User: My target is ribosomal RNA large subunit methyltransferase H from Helicobacter sp. 15-1451, and my starting design is a 92-residue minibinder. How does it sit?

Target: MIKIRLYCICKPEKDHFFMIAEHYQKLCRGIGVVLELHSLFSKKLHSVHKQREAKKFYDELFMPYLHDAFCVALSPNGKVVDTEQFAQFMANKSLIHCFVGGAYGLSHEFQAACHQNFSLSPLTFSHKIAHIVLCEQIYRAMSILCHHPYHK

Starting design: MTPDELVERFAALAARYDESEAAREELRRFIEENADALLEAIFRHPDPGVRRVLLLVFHLFKEGLPGAERAFRESLRRQGLDPDRDFAPPEQ

Co-folded model of the target and the binder:
């Protein structure tokens, strides 16, 4: 059994994005994968006008979760991997924490503190869309590991 | 607009979604105006990973656009996909 905790910078709202993320959470549960969705937010982000300042607040929100797990930063600057490569990377892990920054992305310092820094698509998306893409890619990767261990 | 241009424009608009309300409205208008041709172009894209991601993005933004919703469902059915199972949010 593998547990994956996905951390994003967003208000916890029951909007369309939330419902789609929960759909993938249910799909993961059906293949024996526990996907936890964690929405982190700070009111300080409303007054931030500079990229560097926003990233510092993201770091503050994420830092408590940087321990006791295999930590992955997900950013456009990360190594581009396909679904099979991502699945292979995750095969020997029991607890993974994935971090998706807010609108300004993750700081260089935070990315350097993670064990890995990946990009799951050659396409660039806004952070809310990237979050849903990540949920879908996690489900696809885990399906390869759980349902087709000998499939090429 | 060619199929390649439709896909490129859609991806570019999706990348800017969070920049402003105008960017969000531009994306929705593009989907509304180009639904059938865009979906056809997406399904013809040679990279299956890109096809999945672009369909997911279309699914996210078709809400409230009845023509786009119909086009989406019809396109998935033509491909042998079940629009209620593959892209529907959980229902209870």

Reply: Every structure and binding effect here is computed rather than measured. The binder's third helix lays Val53, Leu56, Val57, Leu60 and Phe61 across a hydrophobic patch formed by target Phe17, Ile20, Phe125, Ile129, Ile132 and Val133. Its first helix meets the target loop around Ser126, and its tail reaches target His23.

User: Should I expect the first step, Ala88 to Asn with Pro89 to Gln, to leave binding intact or change it?

Reply: Leave it intact, by prediction. Ala88's backbone hydrogen bond to target His23 gives way to glancing contact with His23 and Leu27, and position 89 makes no lasting contact either way. The starting design remains the current lead.

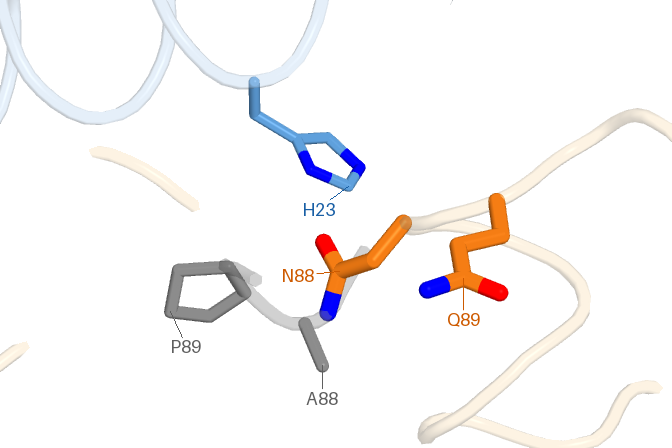
Ala88 to Asn and Pro89 to Gln near target His23, with the old binder overlaid on the new pose, old side chains gray, new ones orange and target residues blue. Each close-up shows one of several predicted models, with close polar atoms joined by dashes; only those that persist from model to model count as bonds in the text.

User: Does Asp18 to Glu improve complementarity?

Reply: No, predicted binding is about the same. Both acids, on the first helix, touch target Ser126 and hydrogen bond to His127, and the longer Glu also reaches Lys128. Asp stays.

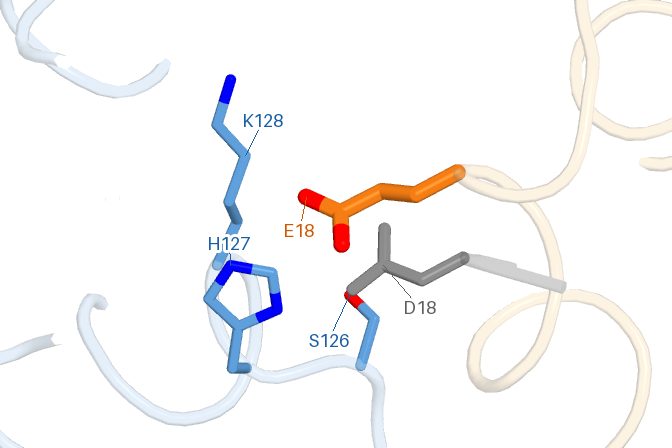
Asp18 to Glu beside target Ser126, His127 and Lys128.

User: Would Ala15 to Gln with Tyr17 to Phe hurt the binder's grip?

Reply: No, it is predicted to improve it. Gln15 rests against target Thr124, which Ala only grazed. Binder Phe17 keeps Tyr's contacts with target Phe17, Ser126 and Ile129 and adds Lys128. Losing the hydroxyl may suit this oily spot, but either mutation could be responsible. This becomes the current lead.

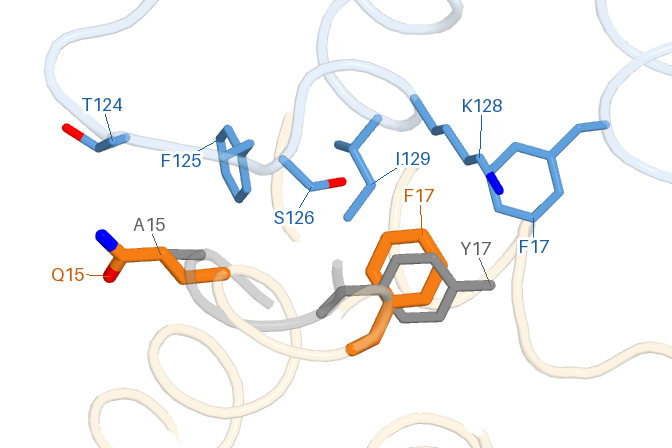
Ala15 to Gln and Tyr17 to Phe with target Phe17, Thr124, Ser126, Lys128 and Ile129.

User: Should I expect Val53 to Gln to change binding?

Reply: Yes, for the better, in the model. Gln retains Val's packing on target Phe125 and Val133 and adds hydrogen bonds to Ser121 and the backbone of Leu120. It seems long enough to cover the patch's edge while delivering its amide to polar partners beyond. The current lead takes Gln53.

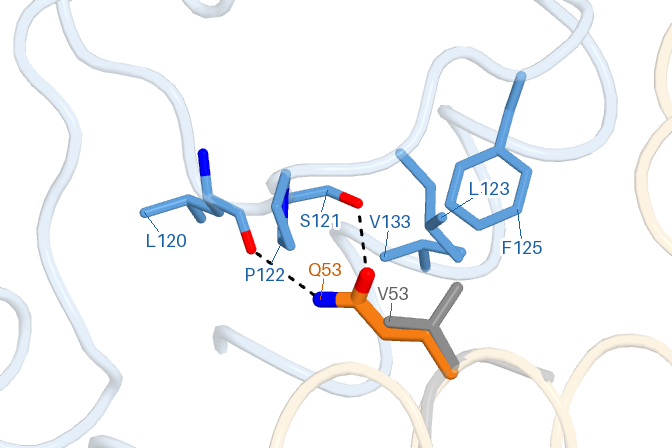
Val53 to Gln among target Leu120, Ser121, Phe125 and Val133.

User: Do Val50 to Ile, Gln53 to Asn and Leu56 to Met improve the fit?

Reply: No, computed binding worsens. Ile50 sits more firmly on target Pro122 and Leu123, but the shorter Asn53 loses the Leu120 hydrogen bond, and both it and Met56 lose target Val133. Those losses plausibly outweigh the gain, and none of the three is kept.

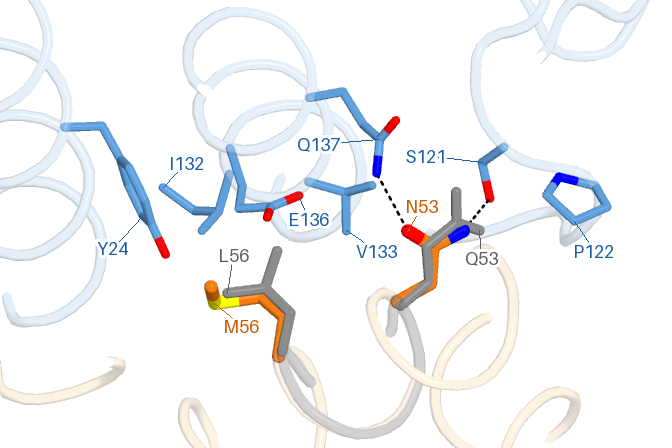
Gln53 to Asn and Leu56 to Met near target Tyr24, Ser121, Ile132, Val133 and Glu136.

User: Would Leu60 to Tyr with Phe61 to Trp hurt the grip?

Reply: Yes, predicted binding is far weaker. In the current lead, Leu60 nestles among target Phe17, Ile20, Ile129 and Ile132, with Phe61 against Phe17 and Ile129. The larger rings may not fit, though the variant has no reliable pose to confirm that. Both are discarded.

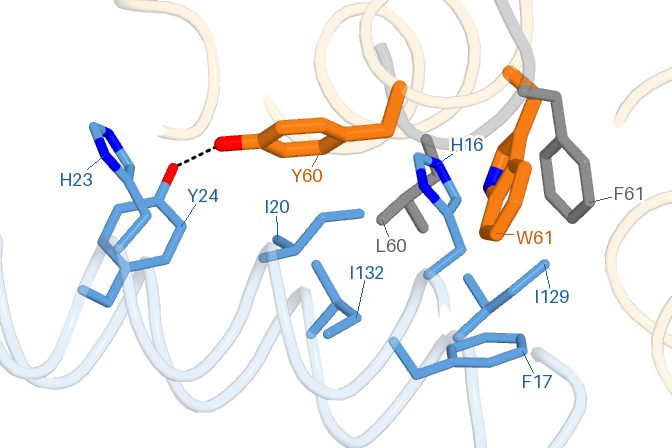
Leu60 to Tyr and Phe61 to Trp near target Phe17, Ile20, Ile129 and Ile132.

User: Should I expect Phe61 to Lys with Phe87 to Trp to leave binding intact?

Reply: No, the prediction is much worse, and the binder cannot be placed with confidence. Tail residue Phe87 has no stable contact in the current lead, so I suspect the charge replacing Phe61 beside hydrophobic target Phe17 and Ile129. Neither mutation is kept.

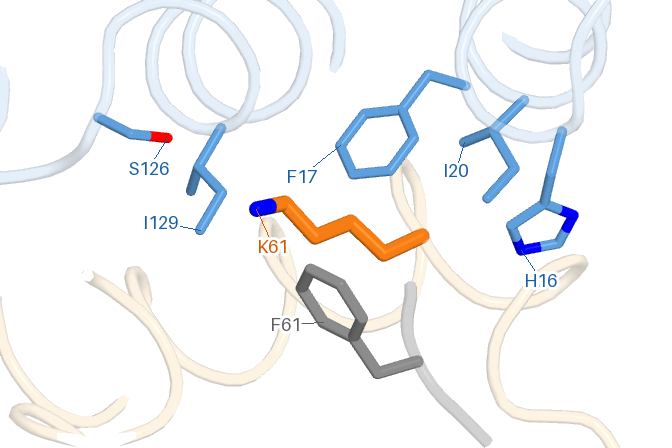
Phe61 to Lys, overlaid on the earlier pose, near target Phe17 and Ile129.

User: Do Gln15 to Asn, Leu54 to Phe and Leu60 to Lys improve complementarity?

Reply: No, modelled binding worsens sharply, again without a trustworthy pose. Burying Lys in Leu60's hydrophobic site would be costly, but crowding where Leu54 meets target Leu123, or shortening Gln15, could contribute. The current lead stands.

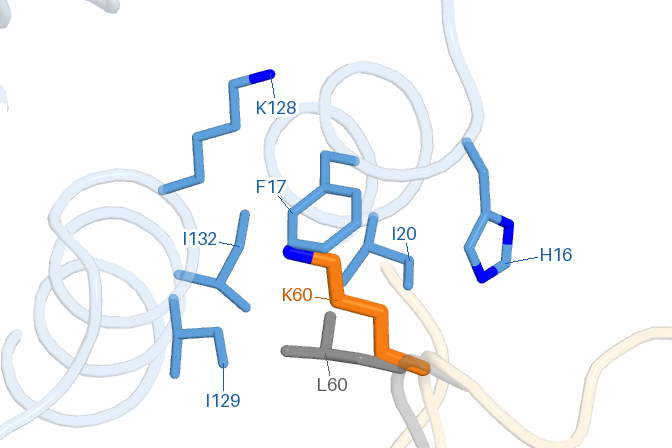
Leu60 to Lys, overlaid on the earlier pose, near target Phe17, Ile20, Ile129 and Ile132.

User: Would Pro90 to Phe with Glu91 to Pro hurt the grip?

Reply: No, it should improve it, the model says. Pro90's contact with target Met19 and Glu91's salt bridge to target Lys26 both go. Phe90 only brushes target Tyr24, Arg140 and Tyr150, and Pro91 holds nothing steadily. These tail contacts don't explain the gain, but the pair joins the current lead.

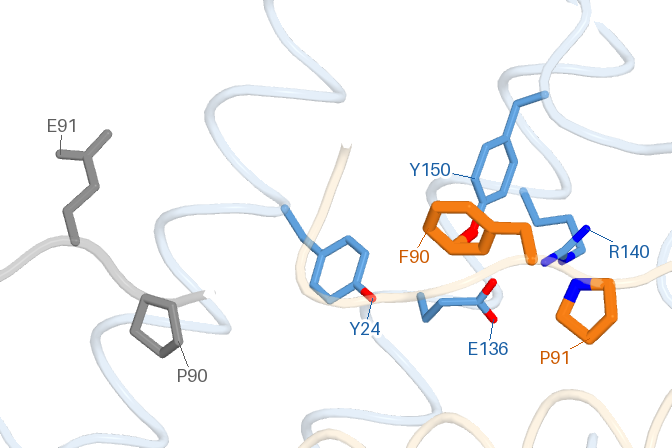
Pro90 to Phe and Glu91 to Pro near target Tyr24, Arg140 and Tyr150, with the old binder overlaid on the new pose.

User: Should I expect binder Phe17 to Trp with Phe90 to Met to change binding?

Reply: Yes, for the worse, by prediction. Trp17 keeps target Phe17, Lys128 and Ile129 and hydrogen bonds to Ser126, while Met90 settles on target Ile20. The contacts offer no clear cause, and both mutations are dropped.

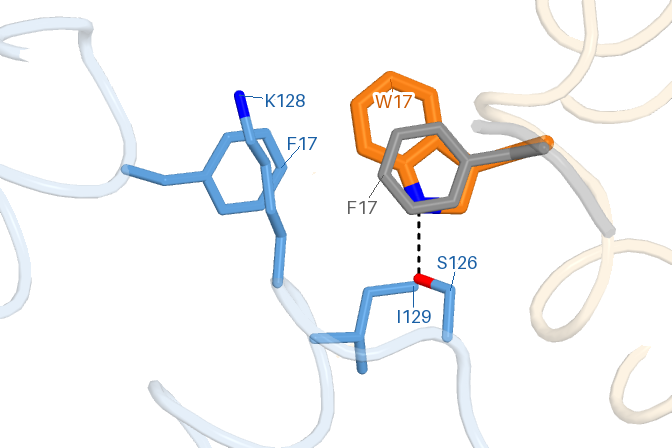
Binder Phe17 to Trp with target Phe17, Ser126, Lys128 and Ile129.

User: Does binder Phe17 to Leu with Glu63 to Asp improve the fit?

Reply: No, predicted binding falls steeply. Leu17 touches only target Ile129, and Asp63, in the loop after the third helix, loses Glu's hydrogen bond to target His16. Binder Leu56 and Val57 also lose contact with target Ile132 and Ile129, respectively. The ring at 17 may help seat the binder, so the current lead is retained.

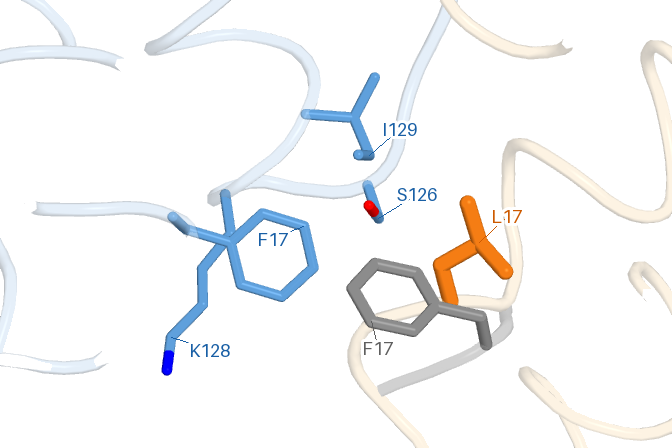
Binder Phe17 to Leu with target Phe17, Ser126, Lys128 and Ile129.

User: Would Leu60 to Ala, Phe61 to Leu and Glu63 to Gly hurt the grip?

Reply: No, together they improve predicted binding. Ala60 gives up Leu's packing but makes a backbone hydrogen bond to target His16, Leu61 keeps only target Phe17, and Gly63 lets go of His16. Meanwhile, binder Ala14 and Asp18 gain hydrogen bonds to target Ser126. Less bulk may let the first helix settle better, though no single mutation can be credited. This is now the current lead.

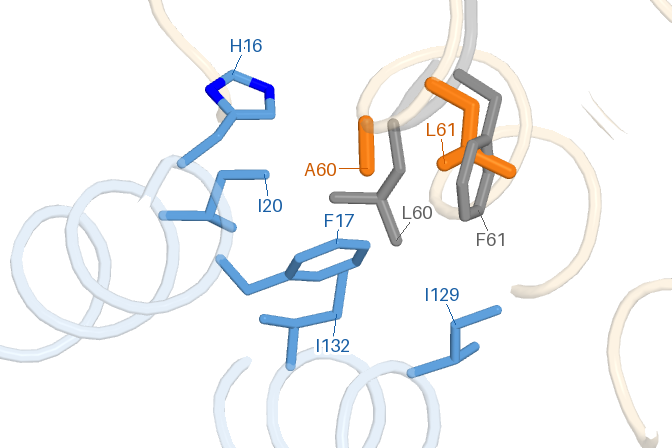
Leu60 to Ala and Phe61 to Leu near target His16, Phe17, Ile20, Ile129 and Ile132.

User: Should I expect Gln53 to Ser with Phe87 to Leu to leave binding intact?

Reply: No, it is predicted to be far worse. Ser53 touches only target Val133, losing the hydrogen bonds to Leu120 and Ser121. Phe87 by now lies on target Ile20 and His23, with a backbone hydrogen bond to Tyr24, and Leu retains just His23. The first helix also loses its bonds to target Ser126. Reach at 53 again seems to matter, and neither mutation is kept.

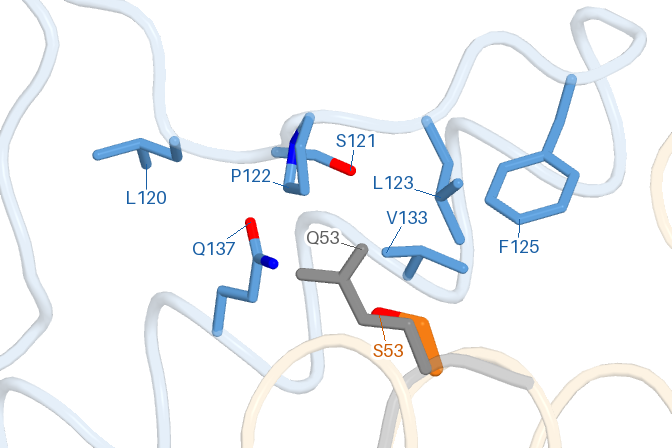
Gln53 to Ser near target Leu120, Ser121, Phe125 and Val133.

User: Does Phe87 to Tyr improve complementarity?

Reply: No, computed binding is essentially unchanged. Like Leu, Tyr keeps only target His23, which hints that the previous step's loss came mainly from Ser53. Phe87 stays.

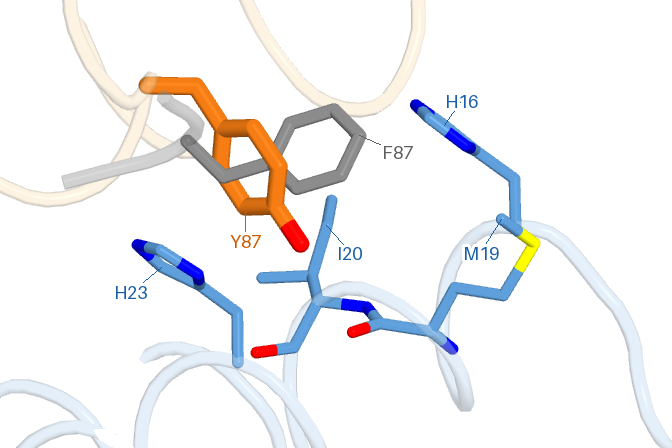
Phe87 to Tyr near target Ile20 and His23.

User: Would Gln15 to Thr hurt the grip?

Reply: No, predicted binding holds steady. Thr swaps packing on target Thr124 for a hydrogen bond to its backbone, apparently an even trade. Gln15 stays.

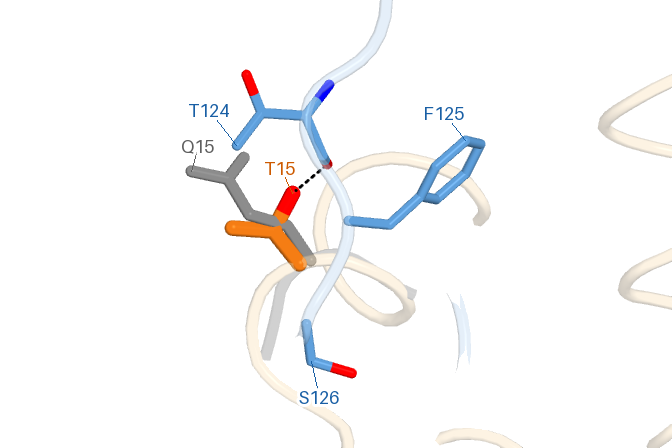
Gln15 to Thr beside target Thr124, Phe125 and Ser126.

User: Which design is best overall?

Reply: The current lead, predicted to bind far better than the start, with a confidently modelled interface. It carries Gln15, Phe17, Gln53, Ala60, Leu61, Gly63, Phe90 and Pro91.

Final design: MTPDELVERFAALAQRFDESEAAREELRRFIEENADALLEAIFRHPDPGVRRQLLLVFHALKGGLPGAERAFRESLRRQGLDPDRDFAPFPQ

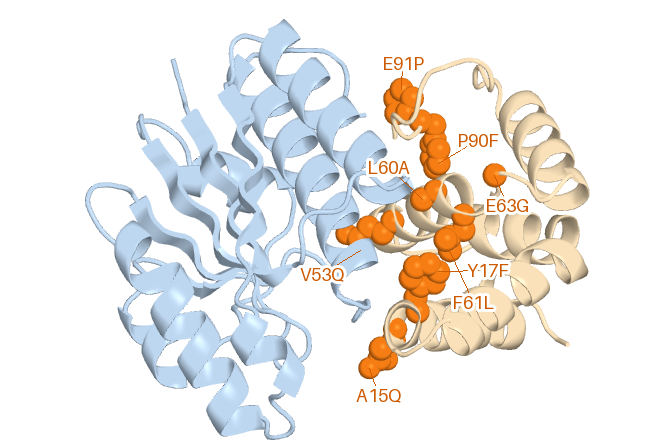
The final complex, with the target pale blue, the binder pale orange and side chains that differ from the start as orange spheres.

User: What does this target want from a binder?

Reply: The predictions favor a hydrophobic helix face, with binder Leu54, Leu56 and Val57 covering target Leu123, Phe125, Ile129, Ile132 and Val133. At its edge, Gln53 bonds to target Leu120 and Ser121, and it is the only mutation that helps when tried alone. On the first helix, they favor Phe at 17 and an acid at 18 for target His127, while 15 accepts Gln or Thr. Modest nonpolar side chains suit 60 and 61, and the tail tolerates several substitutions.

Avoid shorter polar residues at 53, Leu or Trp at 17, and Lys or enlarged rings at 60 and 61, bearing in mind that each of those warnings comes from combined mutations.